# Nanobody changes on a helical face of a barstar domain protein

The nanobody covered a helical surface of a barstar (barnase inhibitor) domain-containing protein from *Azonexus hydrophilus*, where acidic side chains lay among hydrophobic ones. All structures and binding effects described here, however plausible, were computed rather than measured.

Target sequence: MADITVDVKKCQKTTDLLHHLGEALNFPDWYGANFDALFDCLCEASEPSCILLSGLANFATRQPQDFAILLEVLHAACAARAEAEAPLTILIDTPAANVAPWPDA

Starting nanobody: EVKLVESGGGLVQPGGSLRLSCAASGSRFILLIMGWYRQTPGKQRDLVADIRWLGSTNYGDSVKGRFTISRDNTKNTVYLQMNSLKPEDTAVYYCYGKRVYSAPYWGQGTQVTVSS

Numbering is sequential along each chain, not by an antibody scheme. The nanobody's CDR1 lay against target Phe39, Cys43, Glu72 and Ala76. CDR2 covered target Glu72, His75, Ala76 and Ala79, while CDR3 reached target Asn34, Phe35, Asp36, Asp40 and Ile69. Each mutant was made from and compared with the reference, the best design so far, which was initially the starting nanobody. All changes were in the binder.

## Ile33Val, Asn58Phe and Tyr101Phe

The mutant combining Ile33Val, Asn58Phe and Tyr101Phe was inferior by the score. Of the original residues, only Tyr101 had steady contacts, packing against target Asn34 and Phe35 and hydrogen bonding through its backbone to Asp36. The mutant could not be placed reliably on the target, and the three effects could not be separated.

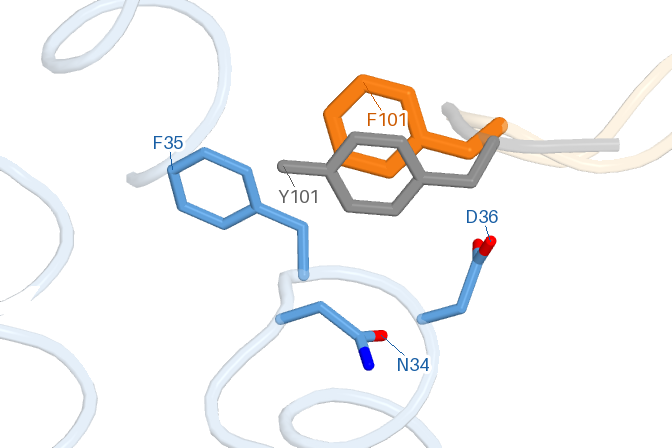
Tyr101Phe beside target Asn34, Phe35 and Asp36, with the old side chain gray, the new one orange and target residues blue. Here and below, any dashes link polar atoms that lie close in one sampled model; the discussion ignores those that don't recur across predictions.

## Asn58Phe

With Asn58Phe alone, predicted affinity decreased sharply, and the binding pose was again uncertain. This change may therefore have accounted for the preceding result. Asn58, in CDR2, had no lasting contact with the target, so the interface offered no explanation.

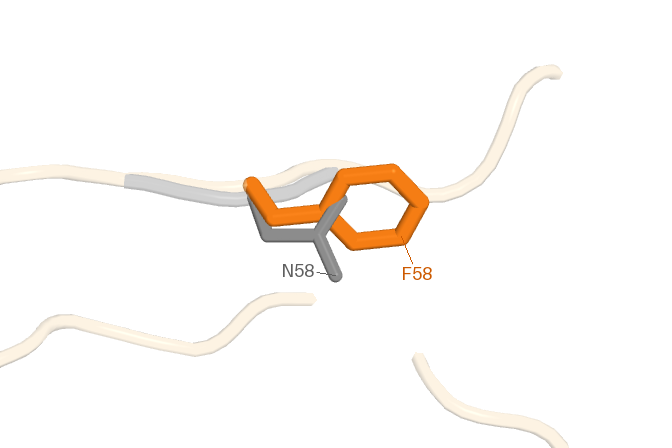
Asn58Phe laid onto the earlier design's pose, with no target residue close enough to draw.

## Trp53Leu

Trp53Leu lowered predicted affinity. In CDR2, Trp53 had lain across target Glu72, His75, Ala76 and Ala79, with a hydrogen bond to His75 and a backbone bond to Glu72. Leucine lacks both the broad ring and its NH donor, which plausibly explained why no dependable pose emerged.

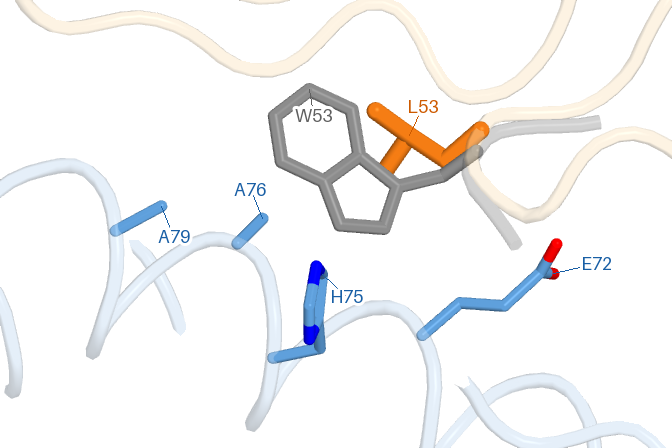
Trp53Leu with target Glu72, His75, Ala76 and Ala79.

## Trp53Pro

The Trp53Pro mutant was far inferior by the score, and its placement was unresolved. Besides removing the indole from the target helix, proline restricts the backbone and has no amide hydrogen. It may thus have disrupted the backbone bond to target Glu72 as well.

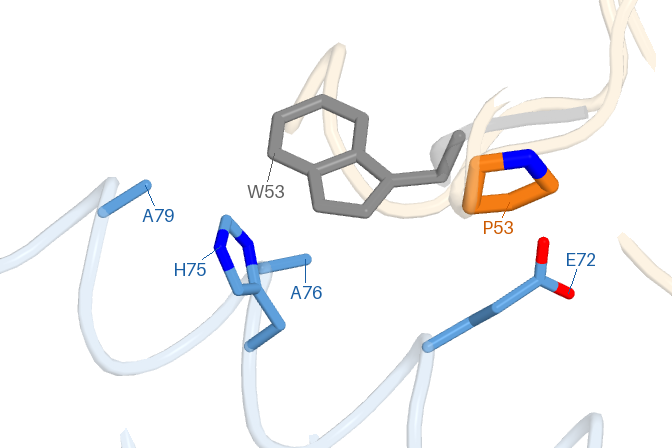
Trp53Pro laid onto the earlier design's pose, with target Glu72, His75, Ala76 and Ala79.

## Leu54Ile

Predicted affinity fell steeply with Leu54Ile. Leu54 had rested against target Glu72 and His75 while its backbone hydrogen bonded to Glu72, but the mutant gave no trustworthy complex. Isoleucine has the same size and branches closer to the backbone, so shape probably mattered at this CDR2 position.

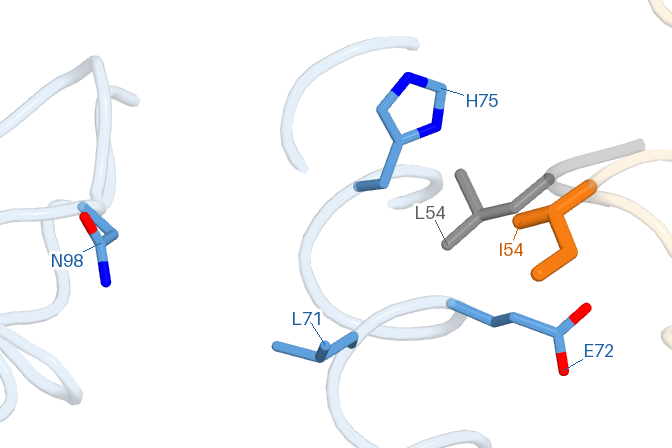
Leu54Ile with target Leu71, Glu72, His75 and Asn98.

## Leu54Val

Leu54Val was likewise much inferior by the score and could not be positioned with confidence. Valine shares isoleucine's beta branch and is shorter, so it may have suited the loop poorly or fallen short of target His75. The starting design remained the reference.

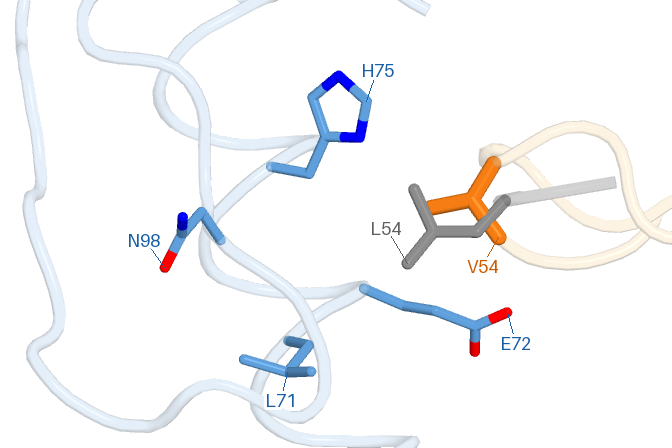
Leu54Val with target Leu71, Glu72, His75 and Asn98.

## Val100Gly, Ala103Val and Pro104Gln

Together, the CDR3 changes Val100Gly, Ala103Val and Pro104Gln decreased predicted affinity. Val100 had packed against target Phe35 and Ile69 and made a backbone bond to Asp36, whereas glycine only grazed Asp36. Positions 103 and 104 had no steady contact in either design. The binder shifted, and its Arg99 lost its hold on target Asp36, despite new packing on target Phe39 and Ala79. Loss of the valine was a likely cause, but it was not isolated.

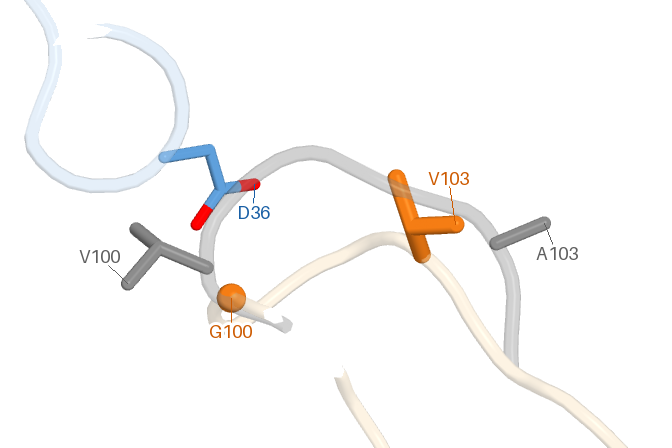
Val100Gly and Ala103Val with target Asp36, the old binder laid onto the new pose.

## Phe29Asn, Lys98Arg and Tyr101Phe

The mutant carrying Phe29Asn, Lys98Arg and Tyr101Phe was superior by the score and became the reference. Positions 29 and 98 made no persistent contact before or after. Phe101 kept the packing on target Phe35 and the backbone bond to Asp36, but touched Ile69 instead of Asn34, a more hydrophobic setting suited to a ring without a hydroxyl.

Binder Arg28 gained a salt bridge to target Asp40, and binder Leu32 gained packing on target Phe39 and Val73. Among the losses was the salt bridge from binder Arg52 to target Glu72. No single change could be credited.

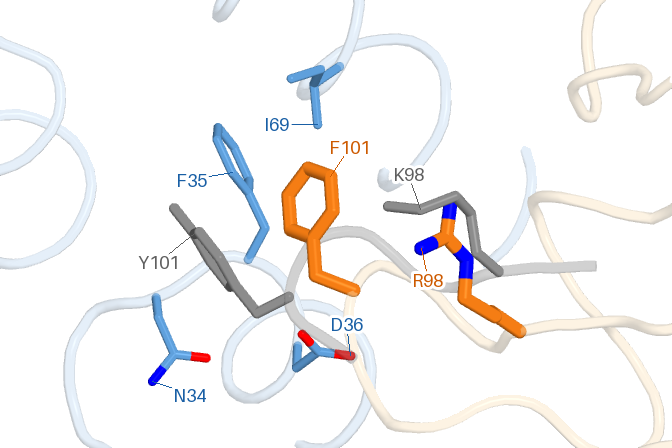
Tyr101Phe and Lys98Arg with target Asn34, Phe35, Asp36 and Ile69.

## Leu54Ile in the new reference

In this background, Leu54Ile decreased predicted affinity. Ile54 retained the backbone bond and packing with target Glu72 but lost His75, and binder Val100 lost its backbone bond to target Asp36. Binder Arg52 regained its salt bridge to target Glu72, apparently without compensating. The result supported the inference that leucine's shape gave better reach to target His75.

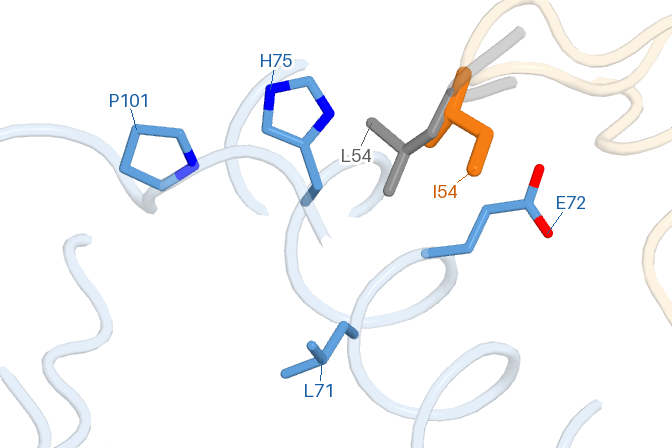
Leu54Ile with target Leu71, Glu72, His75 and Pro101.

## Phe101Asp

Phe101Asp left predicted affinity about the same and was not kept. Aspartate gave up the packing on target Phe35 and Ile69 and put a negative charge close to target Asp36, but preserved the backbone bond to it. Binder Val100 now reached target Ile69, and binder Arg99 gained a hydrogen bond to the backbone of target Asp36. These contacts may have offset the losses, and the ring was evidently not essential.

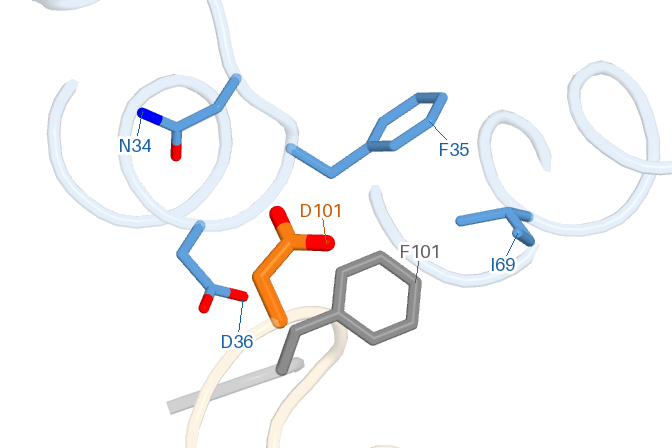
Phe101Asp with target Asn34, Phe35, Asp36 and Ile69.

## Leu32Ile

By the score, Leu32Ile was roughly equivalent to the reference. In CDR1, Leu32 had touched target Phe39, Glu72, Val73 and Ala76, whereas isoleucine touched only Glu72. Gains by binder Arg52 on target Glu72 and binder Arg99 on target Asp36 may have balanced the reduced packing. Leucine was retained.

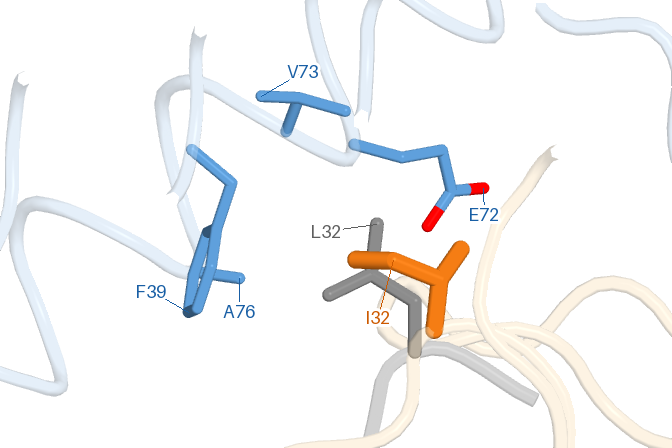
Leu32Ile with target Phe39, Glu72, Val73 and Ala76.

## Leu54Asn

A large decrease in predicted affinity followed Leu54Asn, and no reliable pose was obtained. Asparagine branches at the same atom as leucine but is polar. Taken with the isoleucine and valine mutants, this suggested that packing on target Glu72 and His75 depended on both leucine's shape and its nonpolar surface.

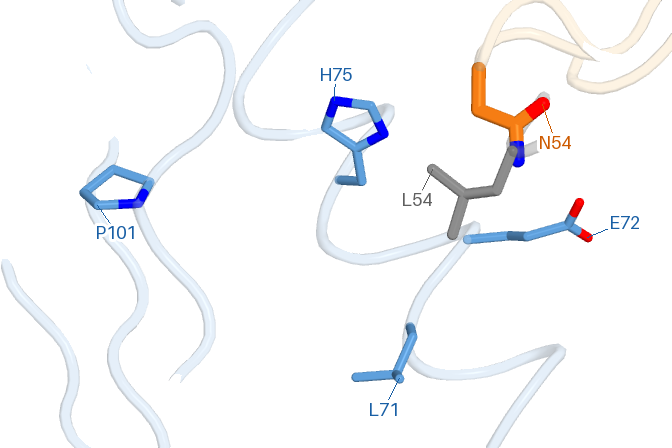
Leu54Asn with target Leu71, Glu72, His75 and Pro101.

## Asn29Phe, Arg98Lys and Phe101Ser

The combination of Asn29Phe, Arg98Lys and Phe101Ser was far inferior by the score. The first two changes restored starting residues, which still made no steady contact. Ser101 kept only the backbone bond to target Asp36. The pose moved, and binder Arg28, Ile30 and Leu32 lost contacts with target Asp40, Ala80 and Phe39, respectively. Because aspartate had been tolerated at position 101, loss of the ring alone was an insufficient explanation. Serine itself, the reversions or both may have been responsible.

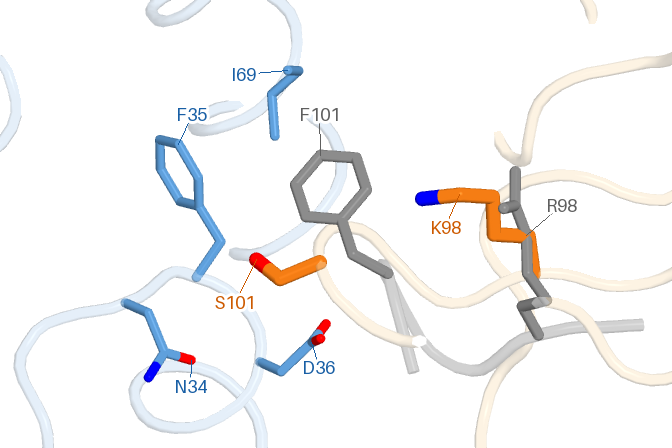
Phe101Ser and Arg98Lys with target Asn34, Phe35, Asp36 and Ile69.

## Arg99Gly

Predicted affinity was essentially unchanged by Arg99Gly, which was not carried forward. Arg99 had packed on target Phe39 and formed a salt bridge with Asp40, whereas glycine merely brushed Asp36. The salt bridge may have contributed little, as is common for solvent-exposed charge pairs, and binder Arg28 offered target Asp40 another partner.

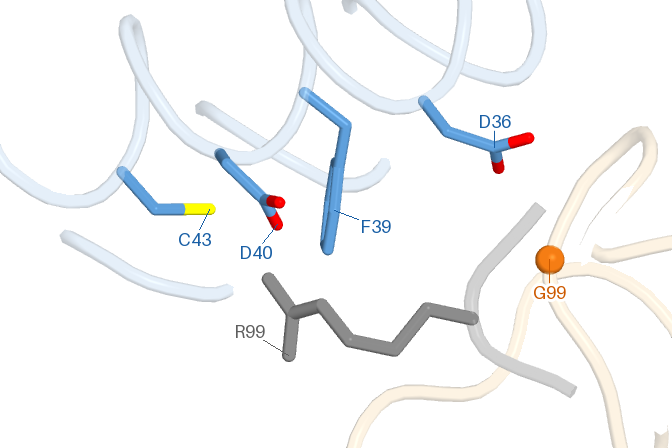
Arg99Gly with target Asp36, Phe39, Asp40 and Cys43.

## Trp53Tyr

The Trp53Tyr mutant was inferior by the score. Tyrosine packed on target Ala76, Ala79 and Ala80, but lost all of tryptophan's contact with His75 and the backbone bond to Glu72. Neighboring binder Leu54 also lost its backbone bond to target Glu72. An aromatic ring was thus not enough, and the indole probably helped to hold CDR2 in register on the helix.

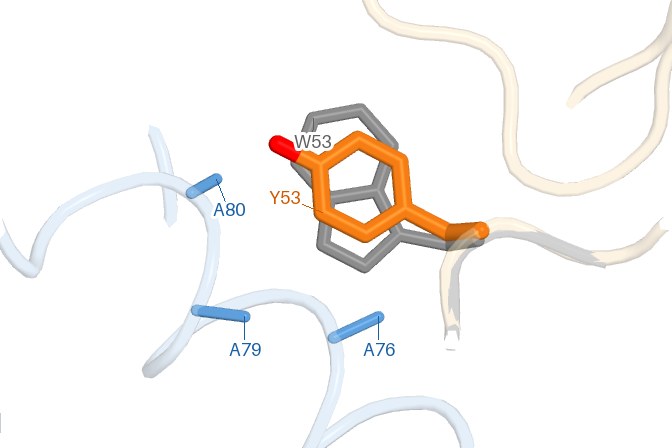
Trp53Tyr with target Ala76, Ala79 and Ala80, the old binder laid onto the new pose.

## Ile33Val

Ile33Val increased predicted affinity, and this mutant became the reference. Ile33, in CDR1, had no steady target contact, whereas valine packed against Trp102 near the target's C terminus. The smaller side chain may have permitted a closer approach, although an effect on the nanobody's own packing was also possible. Its presence in the first mutant had concealed this benefit.

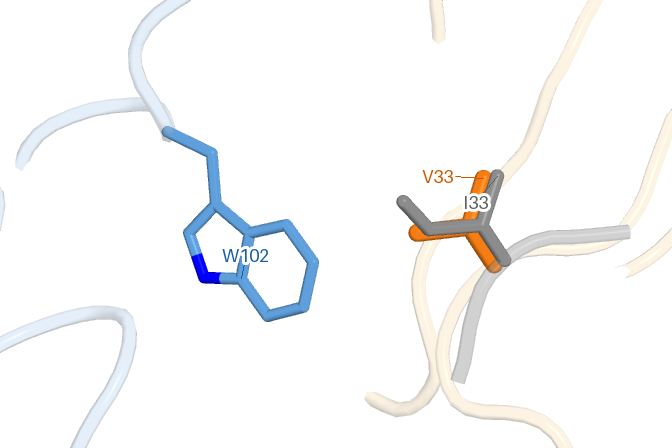
Ile33Val with target Trp102.

## Pro104Glu

Pro104Glu was superior by the score and was adopted into the reference. Neither residue at this CDR3 position made lasting contact with the target. Binder Arg52 gained packing on target Glu72, while binder Leu32 lost target Phe39, Ala76 and Trp102. These contacts did not explain the improvement, though removing proline may have relaxed the loop.

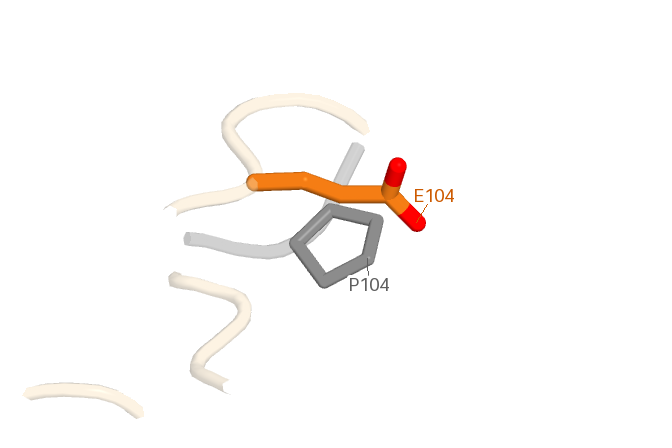
Pro104Glu, with no target residue close enough to draw.

## Ser102His

Ser102His made no appreciable difference to predicted affinity, so serine stayed. Binder Ser102 had hydrogen bonded to target Asp36 through both backbone and side chain. Histidine kept the backbone bond and replaced the other with packing, apparently an even exchange.

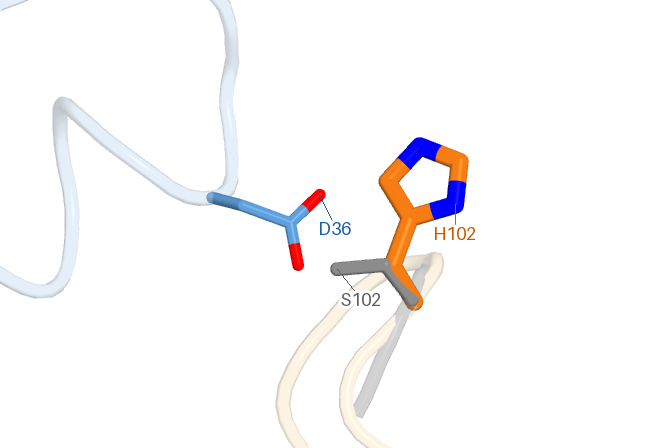
Ser102His with target Asp36.

## Val100Glu

With Val100Glu, predicted affinity decreased greatly. Valine had packed against target Phe35, Asp36 and Phe39. Glutamate lost that packing, instead touching target Ile69 and making a backbone bond to Asp36, and binder Phe101 also lost target Phe35. A carboxylate was probably costly in a hydrophobic patch bordered by acidic residues. The change was discarded.

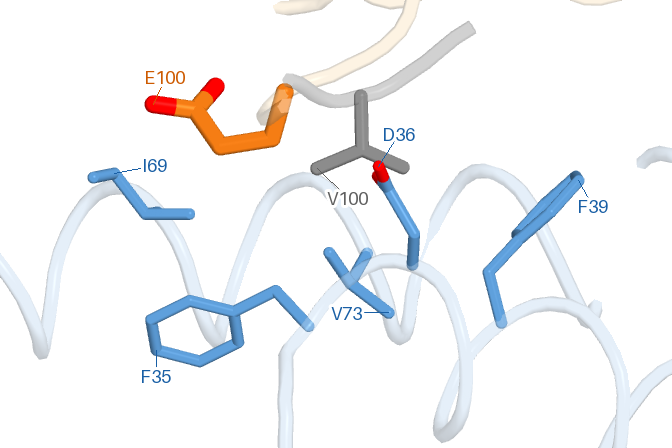
Val100Glu with target Phe35, Asp36, Phe39, Ile69 and Val73.

## Final design

The best design was the Pro104Glu mutant, which also carried Phe29Asn, Ile33Val, Lys98Arg and Tyr101Phe. It was far superior to the start by the score, and its interface was predicted with confidence. Of the changed residues, only Phe101 made steady target contacts in the final complex, so much of the gain may have been indirect.

Final sequence: EVKLVESGGGLVQPGGSLRLSCAASGSRNILLVMGWYRQTPGKQRDLVADIRWLGSTNYGDSVKGRFTISRDNTKNTVYLQMNSLKPEDTAVYYCYGRRVFSAEYWGQGTQVTVSS

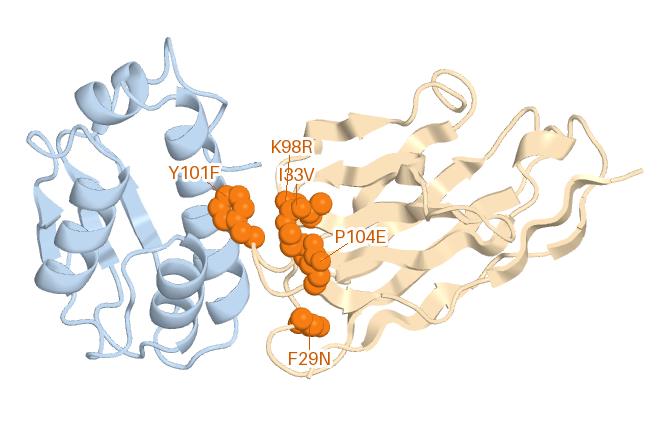
The final complex, with the target pale blue, the binder pale orange and side chains that differ from the start as orange spheres.

## What the predictions favored

The clearest preferences lay in CDR2 and at binder position 100. The predictions favored tryptophan at 53, spanning target His75, Ala76 and Ala79, and leucine at 54, packed on target Glu72 and His75, with both backbones bonded to Glu72. At 100 they favored a compact hydrophobic side chain, valine, against target Phe35 and Phe39.

Binder positions 101 and 102 bonded to target Asp36 through their backbones and tolerated some variation in side chain, as did position 32. Binder Arg28 and Arg99 paired with target Asp40, and binder Arg52 with target Glu72, although Arg99 was dispensable. Binder Ile30 added hydrophobic packing on target Phe39 and Ala80. Arg28, Ile30 and Arg52 were never varied. Valine at 33 and glutamate at 104 each raised predicted affinity, as did Asn29, Arg98 and Phe101 as a group.

The predictions disfavored smaller residues at binder position 53, beta-branched or polar ones at 54, phenylalanine at 58 and, strongly, a negative charge at 100, where the target presented its hydrophobic patch.